The starting design is a 90-residue helical minibinder directed at a DUF1917 domain-containing protein from the Parcubacteria group, possibly a single domain of it. Every structure and binding effect described here comes from computation, not from experiment.

Target: MDNDYWTHAQRKKGKYPEHTSHGGKWLVFVGSHNLSRIWNKIKIAVEKGKLGSLAKTSRAEHQSSSNGVICVYTYDWKDRQDVQRIREELRKLGIIRKISYKTDEDTERGIYRANSSEKISKYYE

Starting design: GMEELREELQRLVAEAQELNARVIAAAGVLPEDRLDAGRLEGFELAIDFVEDEEVLAQIGREFLAFLAEFRKRQEPRLRRAERRLRAARQ

Backbone model:
């Protein structure tokens, strides 16, 4: 049995810049009933080169009964045009509600959500 | 309230992540430890960003059940590893 919690989608078409120390991800929360359907749309978009080079979600056998998360990576948050382009591609897939963007730096530091005043996410769009 | 629940769950996730890291440092990494790390990341993200109180409560119940089993597996492993390290210093 594979012990990896995450399944990944990887870009198969075109070039995308290499991930830097300033990488990050858009966080797409989906109710468990819709997770497979939304994940498939995101997976296809990654593979066709419409997003970045990588996305991940929990494997089906590890998913909670209520919710799942899909992480859609971007290579460098300083490239705001790319971060925003990818956000807009996600809107085209039907992800219209505001979603959070979290940097790798925040994840690496183990930053806790203190409350909204410290802004655990870099963007909420 | 909801934010008090979120803060308590966040604290517990951080403690579990620390335990996992301590076990790996003391006893070495196993494939199950990577699975646990991934699952803890999943809980962390959900607890940090879910907005619906009922959904947070459900996620919290799922996490607390996992946490109980996680501690049952990993706390004895950590204690054994720490005893071994102390003995090796002699």
């Amino acid at each position: 049995m594979d012990n990896d919690y995450w399944t990944h989608a990887q870009r198969k078409k075109g070039k995308y810049p290499e991930h830097t120390s300033h990488g990050g991800k858009w966080l797409v929360f989906v109710g468990s009933h819709n997770l497979s359907r939304i994940w498939n749309k995101i997976k296809i978009a990654v593979e066709k080169g419409k997003l970045g080079s990588l996305a991940k979600t929990s494997r089906a056998e590890h998913q909670s009964s209520s919710n799942g998360v899909i992480c859609v990576y971007t290579y460098d948050w300083k490239d705001r045009q790319d971060v925003q382009r990818i956000r807009e591609e996600l809107r085209k897939l039907g992800i219209i509600r505001k979603i959070s963007y979290k940097t790798d730096e925040d994840t690496e530091r183990g930053i806790y959500r203190a409350n909204s005043s410290e802004k655990i996410s870099k963007y909420y769009e | 309230g909801m934010e008090e629940l979120r803060e308590e769950l966040q604290r517990l996730v951080a403690e579990a992540q620390e335990l996992n890291a301590r076990v790996i440092a003391a006893a070495g990494v196993l494939p199950e430890d990577r699975l646990d790390a991934g699952r803890l990341e999943g809980f962390e993200l959900a607890i940090d960003f879910v907005e619906d109180e009922e959904v947070l409560a459900q996620i919290g119940r799922e996490f607390l059940a996992f946490l109980a089993e996680f501690r049952k597996r990993q706390e004895p492993r950590l204690r054994r590893a720490e005893r071994r390290l102390r003995a090796a210093r002699q």

The binder's second helix lies across the target's strands and neighbouring loops. Its Leu35 and Arg39 meet the target's Tyr5 and His62, and its Glu41 forms a salt bridge with Lys56. Leu45 and Phe49 rest on Leu27 and Lys102, with Phe49 also reaching Phe29, Ser100, Ile120 and Ser121. The first helix passes the target's Arg113, and the third touches Ser65 and Ser66. All changes are to the binder.

## Mutant 1: G38I/E62T

Gly38, in the second helix, grazes the target's Tyr5 and Trp6, while Glu62, in the third, hydrogen-bonds to Ser65. My read on G38I/E62T is a large loss in predicted affinity. No reliable pose emerges. Crowding at position 38 or shorter reach at 62 could be responsible.

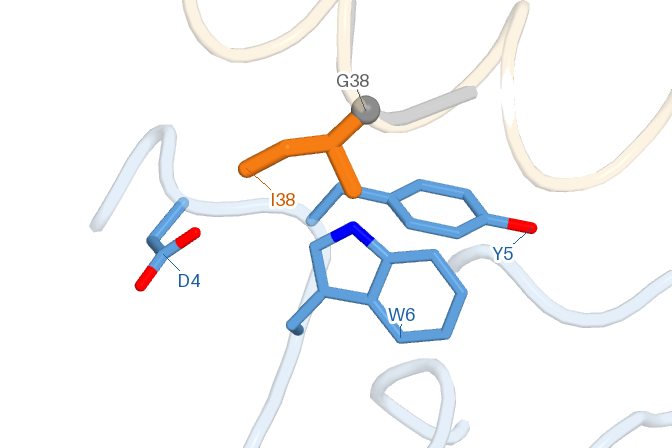
G38I laid onto the earlier pose near target Tyr5 and Trp6, with the old side chain gray, the new one orange and target residues blue. In every panel, a dashed line is a polar contact in that particular model; the text goes by what most predictions agree on, which may be fewer bonds.

## Mutant 2: G38Y/R39I

The starting design remains the running best. Next to Gly38, its Arg39 lies against the target's Tyr5 and hydrogen-bonds to the His62 backbone. The modelled grip of G38Y/R39I loosens sharply. Again the binder has no dependable placement. Isoleucine cannot make arginine's side-chain bond, and tyrosine may crowd the site.

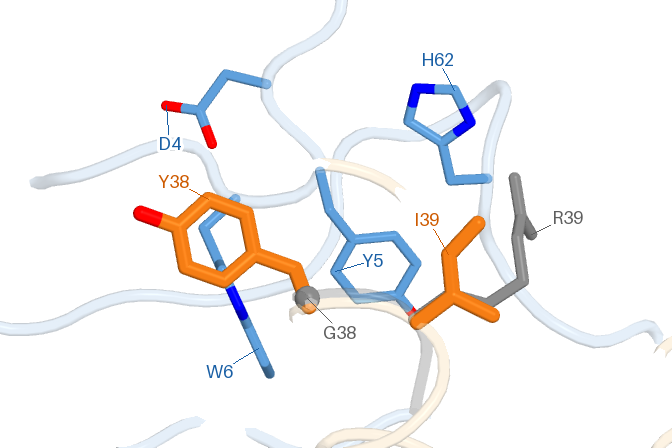
G38Y/R39I laid onto the earlier pose near target Tyr5, Trp6 and His62.

## Mutant 3: V55T

Val55, in the third helix, only brushes the target's Asn67. With V55T, the predicted interaction is essentially undisturbed. Threonine, similar in size and shape, makes the same faint contact, and valine stays.

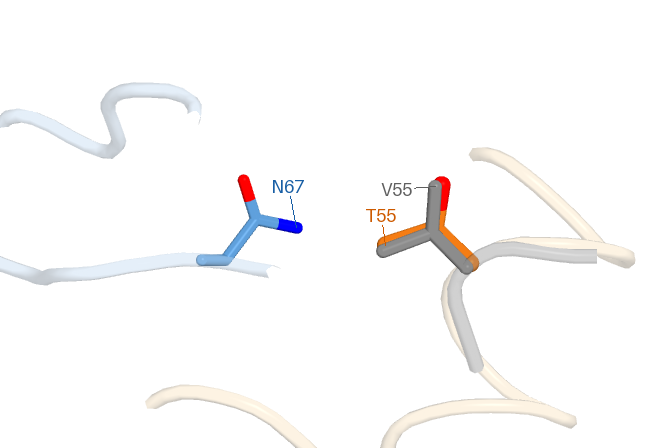
V55T beside target Asn67.

## Mutant 4: I24V/G42A

Ile24, in the first helix, has no lasting target contact, and Gly42, in the second, skims the target's Trp6. I read I24V/G42A as a probable gain in computed affinity, and it becomes the running best. Ala42 packs on Tyr5 and Trp6, while Val24 stays off the interface. The added methyl plausibly fills a gap and steadies the helix, though it is not tested alone.

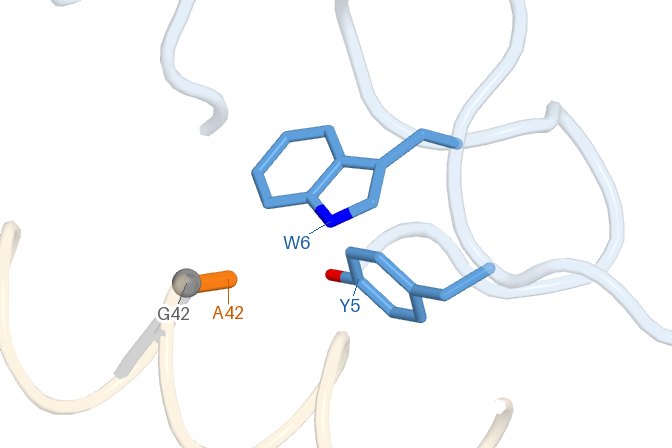
G42A beside target Tyr5 and Trp6.

## Mutant 5: A46K

Ala46, in the second helix, is just within reach of the target's Phe29. The predicted grip of A46K tightens, so lysine is carried forward. It lies against Phe29 and hydrogen-bonds to the Asn67 backbone, and the binder's Glu62 gains a bond to the Ser66 backbone. Lysine's hydrocarbon stem and polar tip seem to suit a spot where an aromatic ring borders exposed backbone.

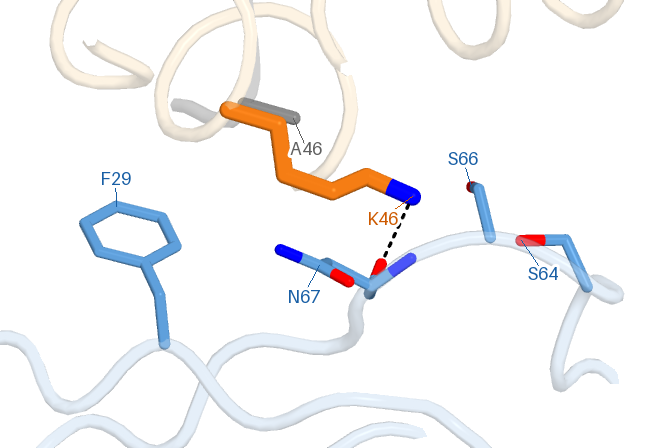
A46K near target Phe29, Ser66 and Asn67.

## Mutant 6: L45D/E62A

Leu45 sits on the target's Leu27, Val69 and Lys102, and Glu62 now hydrogen-bonds to Ser64, Ser65 and Ser66. L45D/E62A severely undermines the modelled interaction. Asp45 forms salt bridges with Lys25 and Lys102 but leaves Val69, Ala62 loses the serine bonds, and the pose shifts. The new charge pairs apparently cannot replace the lost packing and hydrogen bonds.

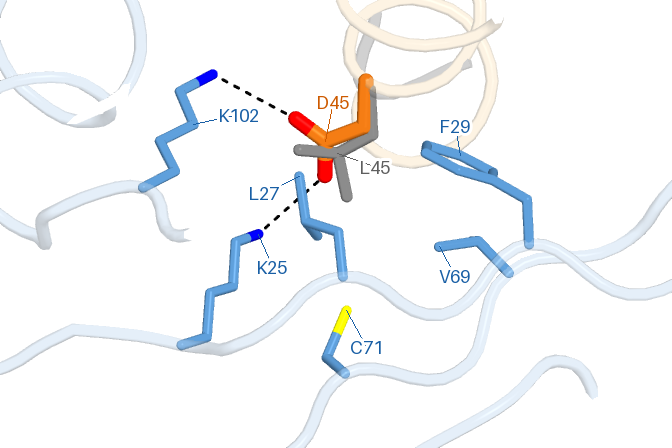
L45D among target Lys25, Leu27, Val69 and Lys102.

## Mutant 7: R39F

Arg39 still links the target's Tyr5 with the His62 backbone. For R39F, my read is a steep fall in predicted affinity. Phenylalanine keeps Tyr5 but loses His62, and the binder shifts, pulling its Pro31 and Leu35 off the target's Asn3. Reaching both Tyr5 and His62 may help hold this end of the helix in place.

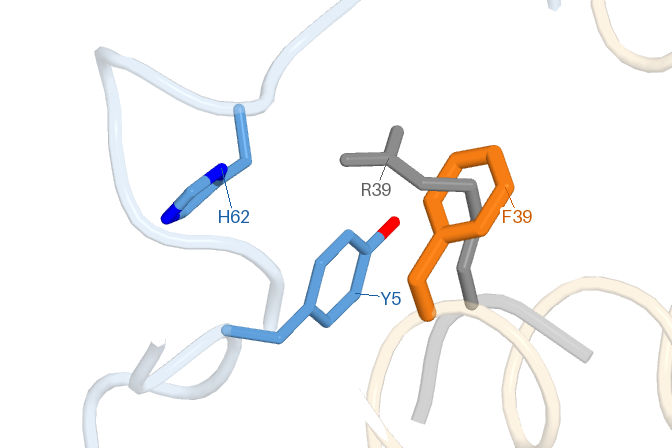
R39F beside target Tyr5 and His62.

## Mutant 8: N20H/V50I

Neither Asn20, in the first helix, nor Val50, in the loop after the second, touches the target consistently. The computed grip of N20H/V50I tightens, making it the running best. Ile50 reaches the target's Phe29, while His20 makes no steady contact. The binder's Arg34 also gains a salt bridge with Asp4, and Lys46 meets Gly68. Extra cover for Phe29 is a likely reason, though His20 may contribute indirectly.

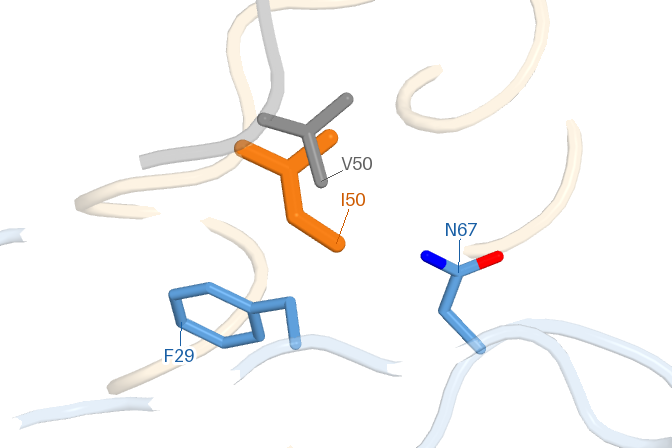
V50I near target Phe29 and Asn67.

## Mutant 9: K46Y/V55H

Lys46 contacts the target's Phe29, Gly68 and Asn67 backbone, and Val55 now rests on Asn67. With K46Y/V55H, the predicted interaction is undermined. Tyr46 spreads over Phe29 and Asn67 to Val69, bonding to the Gly68 backbone, but His55 loses touch with the target and Ile50 leaves Phe29. The ring may gain its contacts at its neighbours' expense.

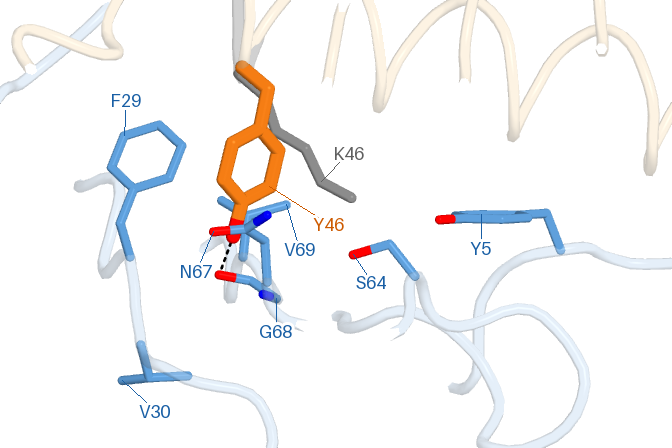
K46Y near target Phe29, Asn67, Gly68 and Val69.

## Mutant 10: A42H/L45P

Ala42 fits against the target's Tyr5 and Trp6, and Leu45 against Lys25, Leu27, Val69 and Lys102. My reading of A42H/L45P is a large drop in expected affinity. His42 adds a hydrogen bond to Tyr5, but Pro45 contacts only Leu27 and Phe29. Proline probably distorts the main binding helix, and histidine may also be too bulky.

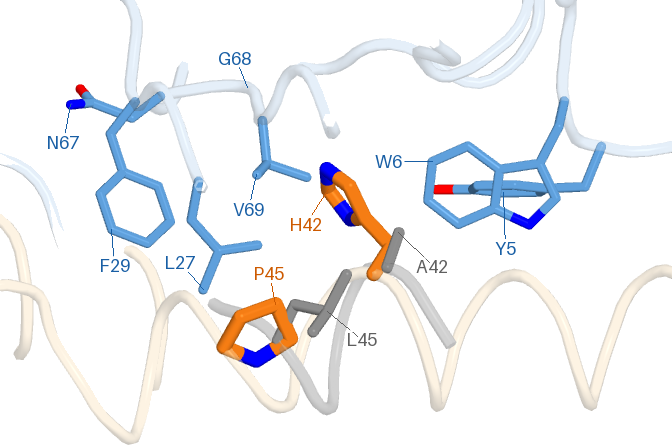
A42H/L45P near target Tyr5, Trp6, Leu27 and Phe29.

## Mutant 11: K46V/F49V

Lys46 lies on the target's Phe29 and bonds to Asn67, while Phe49 spans the patch from Leu27 to Ser121. The modelled grip of K46V/F49V loosens. Val46 keeps Phe29 but lacks the hydrogen bond, and Val49 retains only Leu27 and Phe29. Valine looks too short for one or both roles.

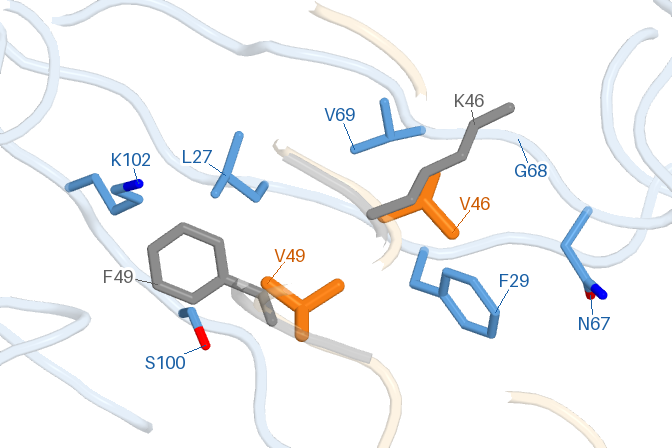
K46V/F49V near target Leu27, Phe29, Ser100 and Lys102.

## Mutant 12: V55L/I59L

In the third helix, Val55 leans on the target's Asn67, and Ile59 grazes Ser66 and Asn67. V55L/I59L weakens the predicted interaction. Both leucines make only glancing contact, and the binder's Ile50 slips off Phe29. Different branching may alter how this helix seats, even with the chemistry conserved.

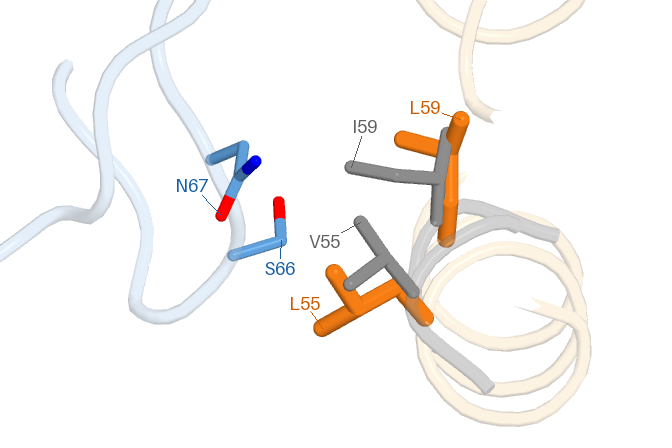
V55L/I59L beside target Ser66 and Asn67.

## Mutant 13: L35K/I50N

Leu35 packs on the target's Tyr5 and His62 and shares a backbone hydrogen bond with Asn3, while Ile50 covers Phe29. I read L35K/I50N as a major loss in predicted affinity. Lys35 touches Asp4 and His62 but gives up Tyr5 and Asn3, and Asn50 leaves Phe29. Polar side chains probably serve these aromatic contacts poorly, though the two effects cannot be separated.

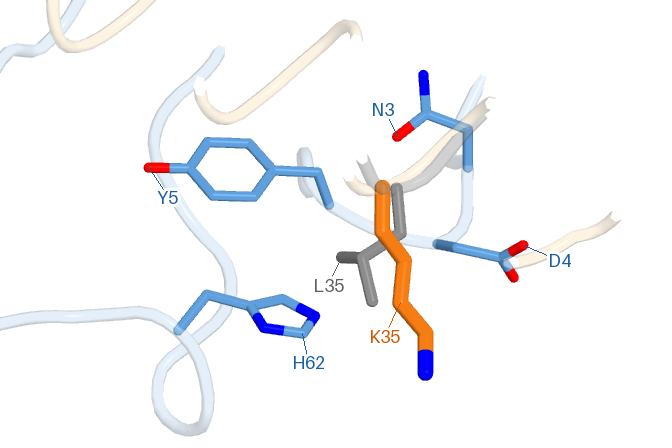
L35K near target Asn3, Asp4, Tyr5 and His62.

## Mutant 14: R39W/V55Q

Arg39 lies on the target's Tyr5 and bonds to His62, and Val55 touches Asn67. The computed grip of R39W/V55Q neither tightens nor loosens appreciably, so the running best stands. Trp39 packs on both Tyr5 and His62, and Gln55 hydrogen-bonds to Asn67. Unlike phenylalanine, tryptophan spans both of arginine's partners, which may explain the tolerance, although Gln55 could be offsetting a loss.

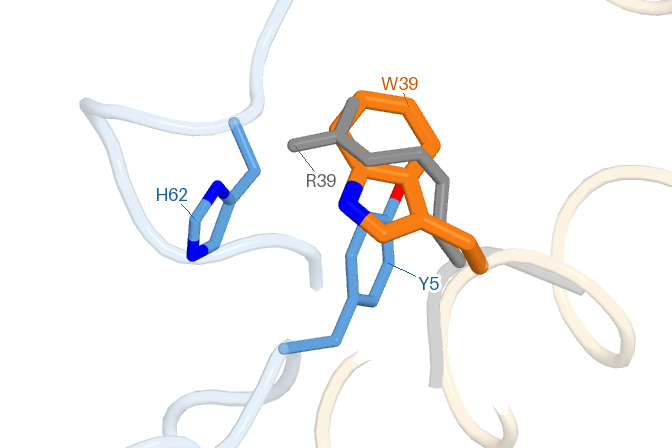
R39W beside target Tyr5 and His62.

## Mutant 15: R34N/I50V

Arg34, in the second helix, forms a salt bridge with the target's Asp4, and Ile50 rests on Phe29. With R34N/I50V, the modelled interaction is undermined. Asn34 scarcely reaches Asp4, and Val50 has no steady contact. The loss fits a useful role for Ile50, but shortening residue 34 may matter too.

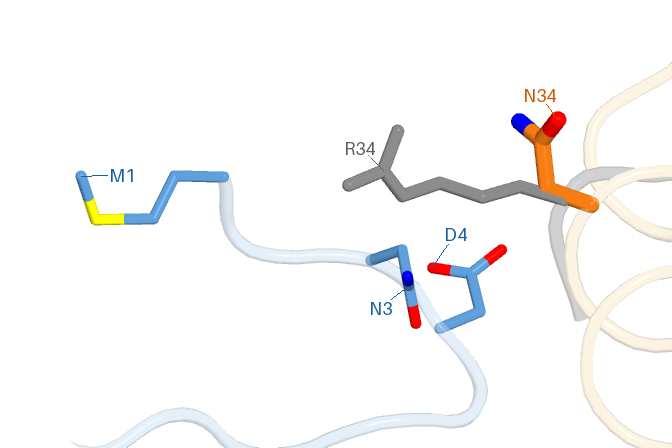
R34N near target Asn3 and Asp4.

## Mutant 16: R34Q/E51Q

Arg34 pairs with the target's Asp4, while the binder's loop residue Glu51 pairs with Lys119 and hydrogen-bonds to Tyr124. My read on R34Q/E51Q is probably no real difference in predicted affinity, and it is not kept. Gln34 still packs on Asp4, and Gln51 only brushes Tyr124. Both salt bridges seem dispensable, perhaps because water competes for such charges.

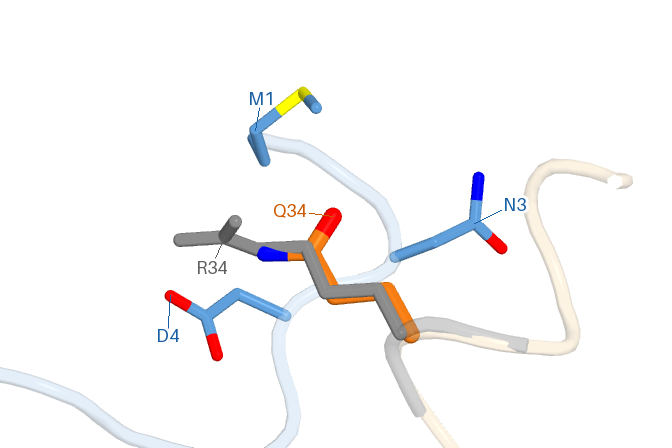
R34Q near target Asn3 and Asp4.

## Mutant 17: G38Y

Gly38 still lies in light contact with the target's Tyr5 and Trp6. The predicted grip of G38Y loosens. Tyrosine packs on both and hydrogen-bonds to Asn3, but the binder's Pro31 loses Asn3 and its Arg34 loses Asp4. Bulk here likely pushes neighbours away, consistent with both earlier mutants at this position.

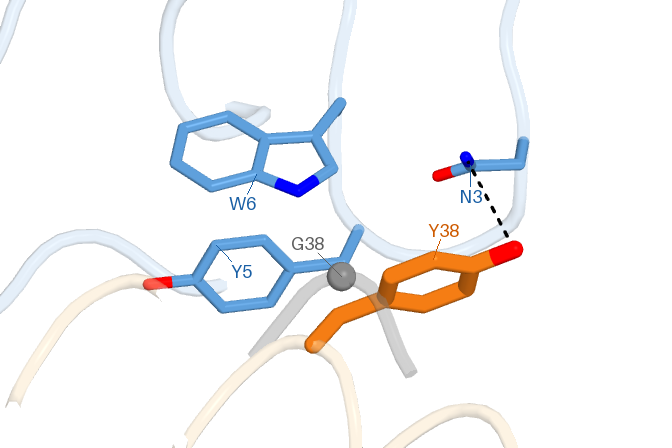
G38Y beside target Asn3, Tyr5 and Trp6.

## What the target asks of a binder

The best design overall is mutant 8, carrying N20H/I24V/G42A/A46K/V50I. Its predicted binding is far better than that of the start, and its interface is modelled with confidence.

Final design: GMEELREELQRLVAEAQELHARVVAAAGVLPEDRLDAGRLEAFELKIDFIEDEEVLAQIGREFLAFLAEFRKRQEPRLRRAERRLRAARQ

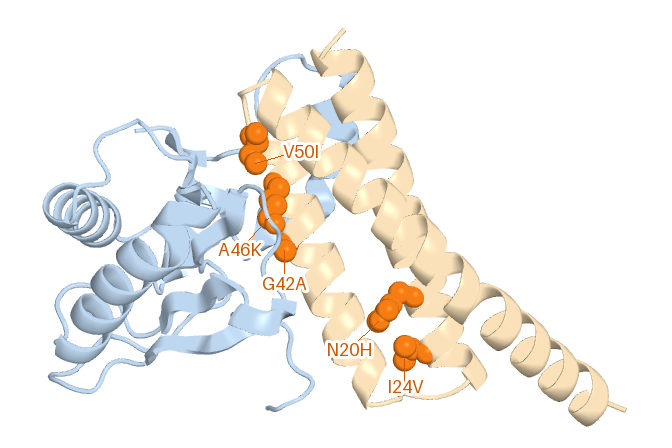
The final complex, with the target pale blue, the binder pale orange and side chains that differ from the start as orange spheres.

The predictions favor an unbroken second helix with a hydrophobic core of contacts: Leu45 and Phe49 over the target's Leu27 and Lys102, and Ile50 on Phe29. Lysine at binder position 46, which covers Phe29 and bonds to backbone, is the one gain shown by a single change. Against the target's Tyr5 and Trp6, they favor small residues, Gly38 and Ala42, flanked by Leu35 and a residue at 39 long enough to reach both Tyr5 and His62.

At the edges, the models favor keeping Glu62 by the target's serine loop, though it is never changed alone. The binder's Glu41 holds Trp6 and Lys56 but is untested. The charges at 34 and 51 appear optional, and position 55 tolerates threonine, or glutamine alongside Trp39.

The predictions argue against bulk at 38 and phenylalanine at 39. From paired changes, they also discourage aspartate or proline at 45, a smaller residue at 49, and polar residues at 35 and 50. New contacts often accompany weaker predicted binding when existing ones are displaced.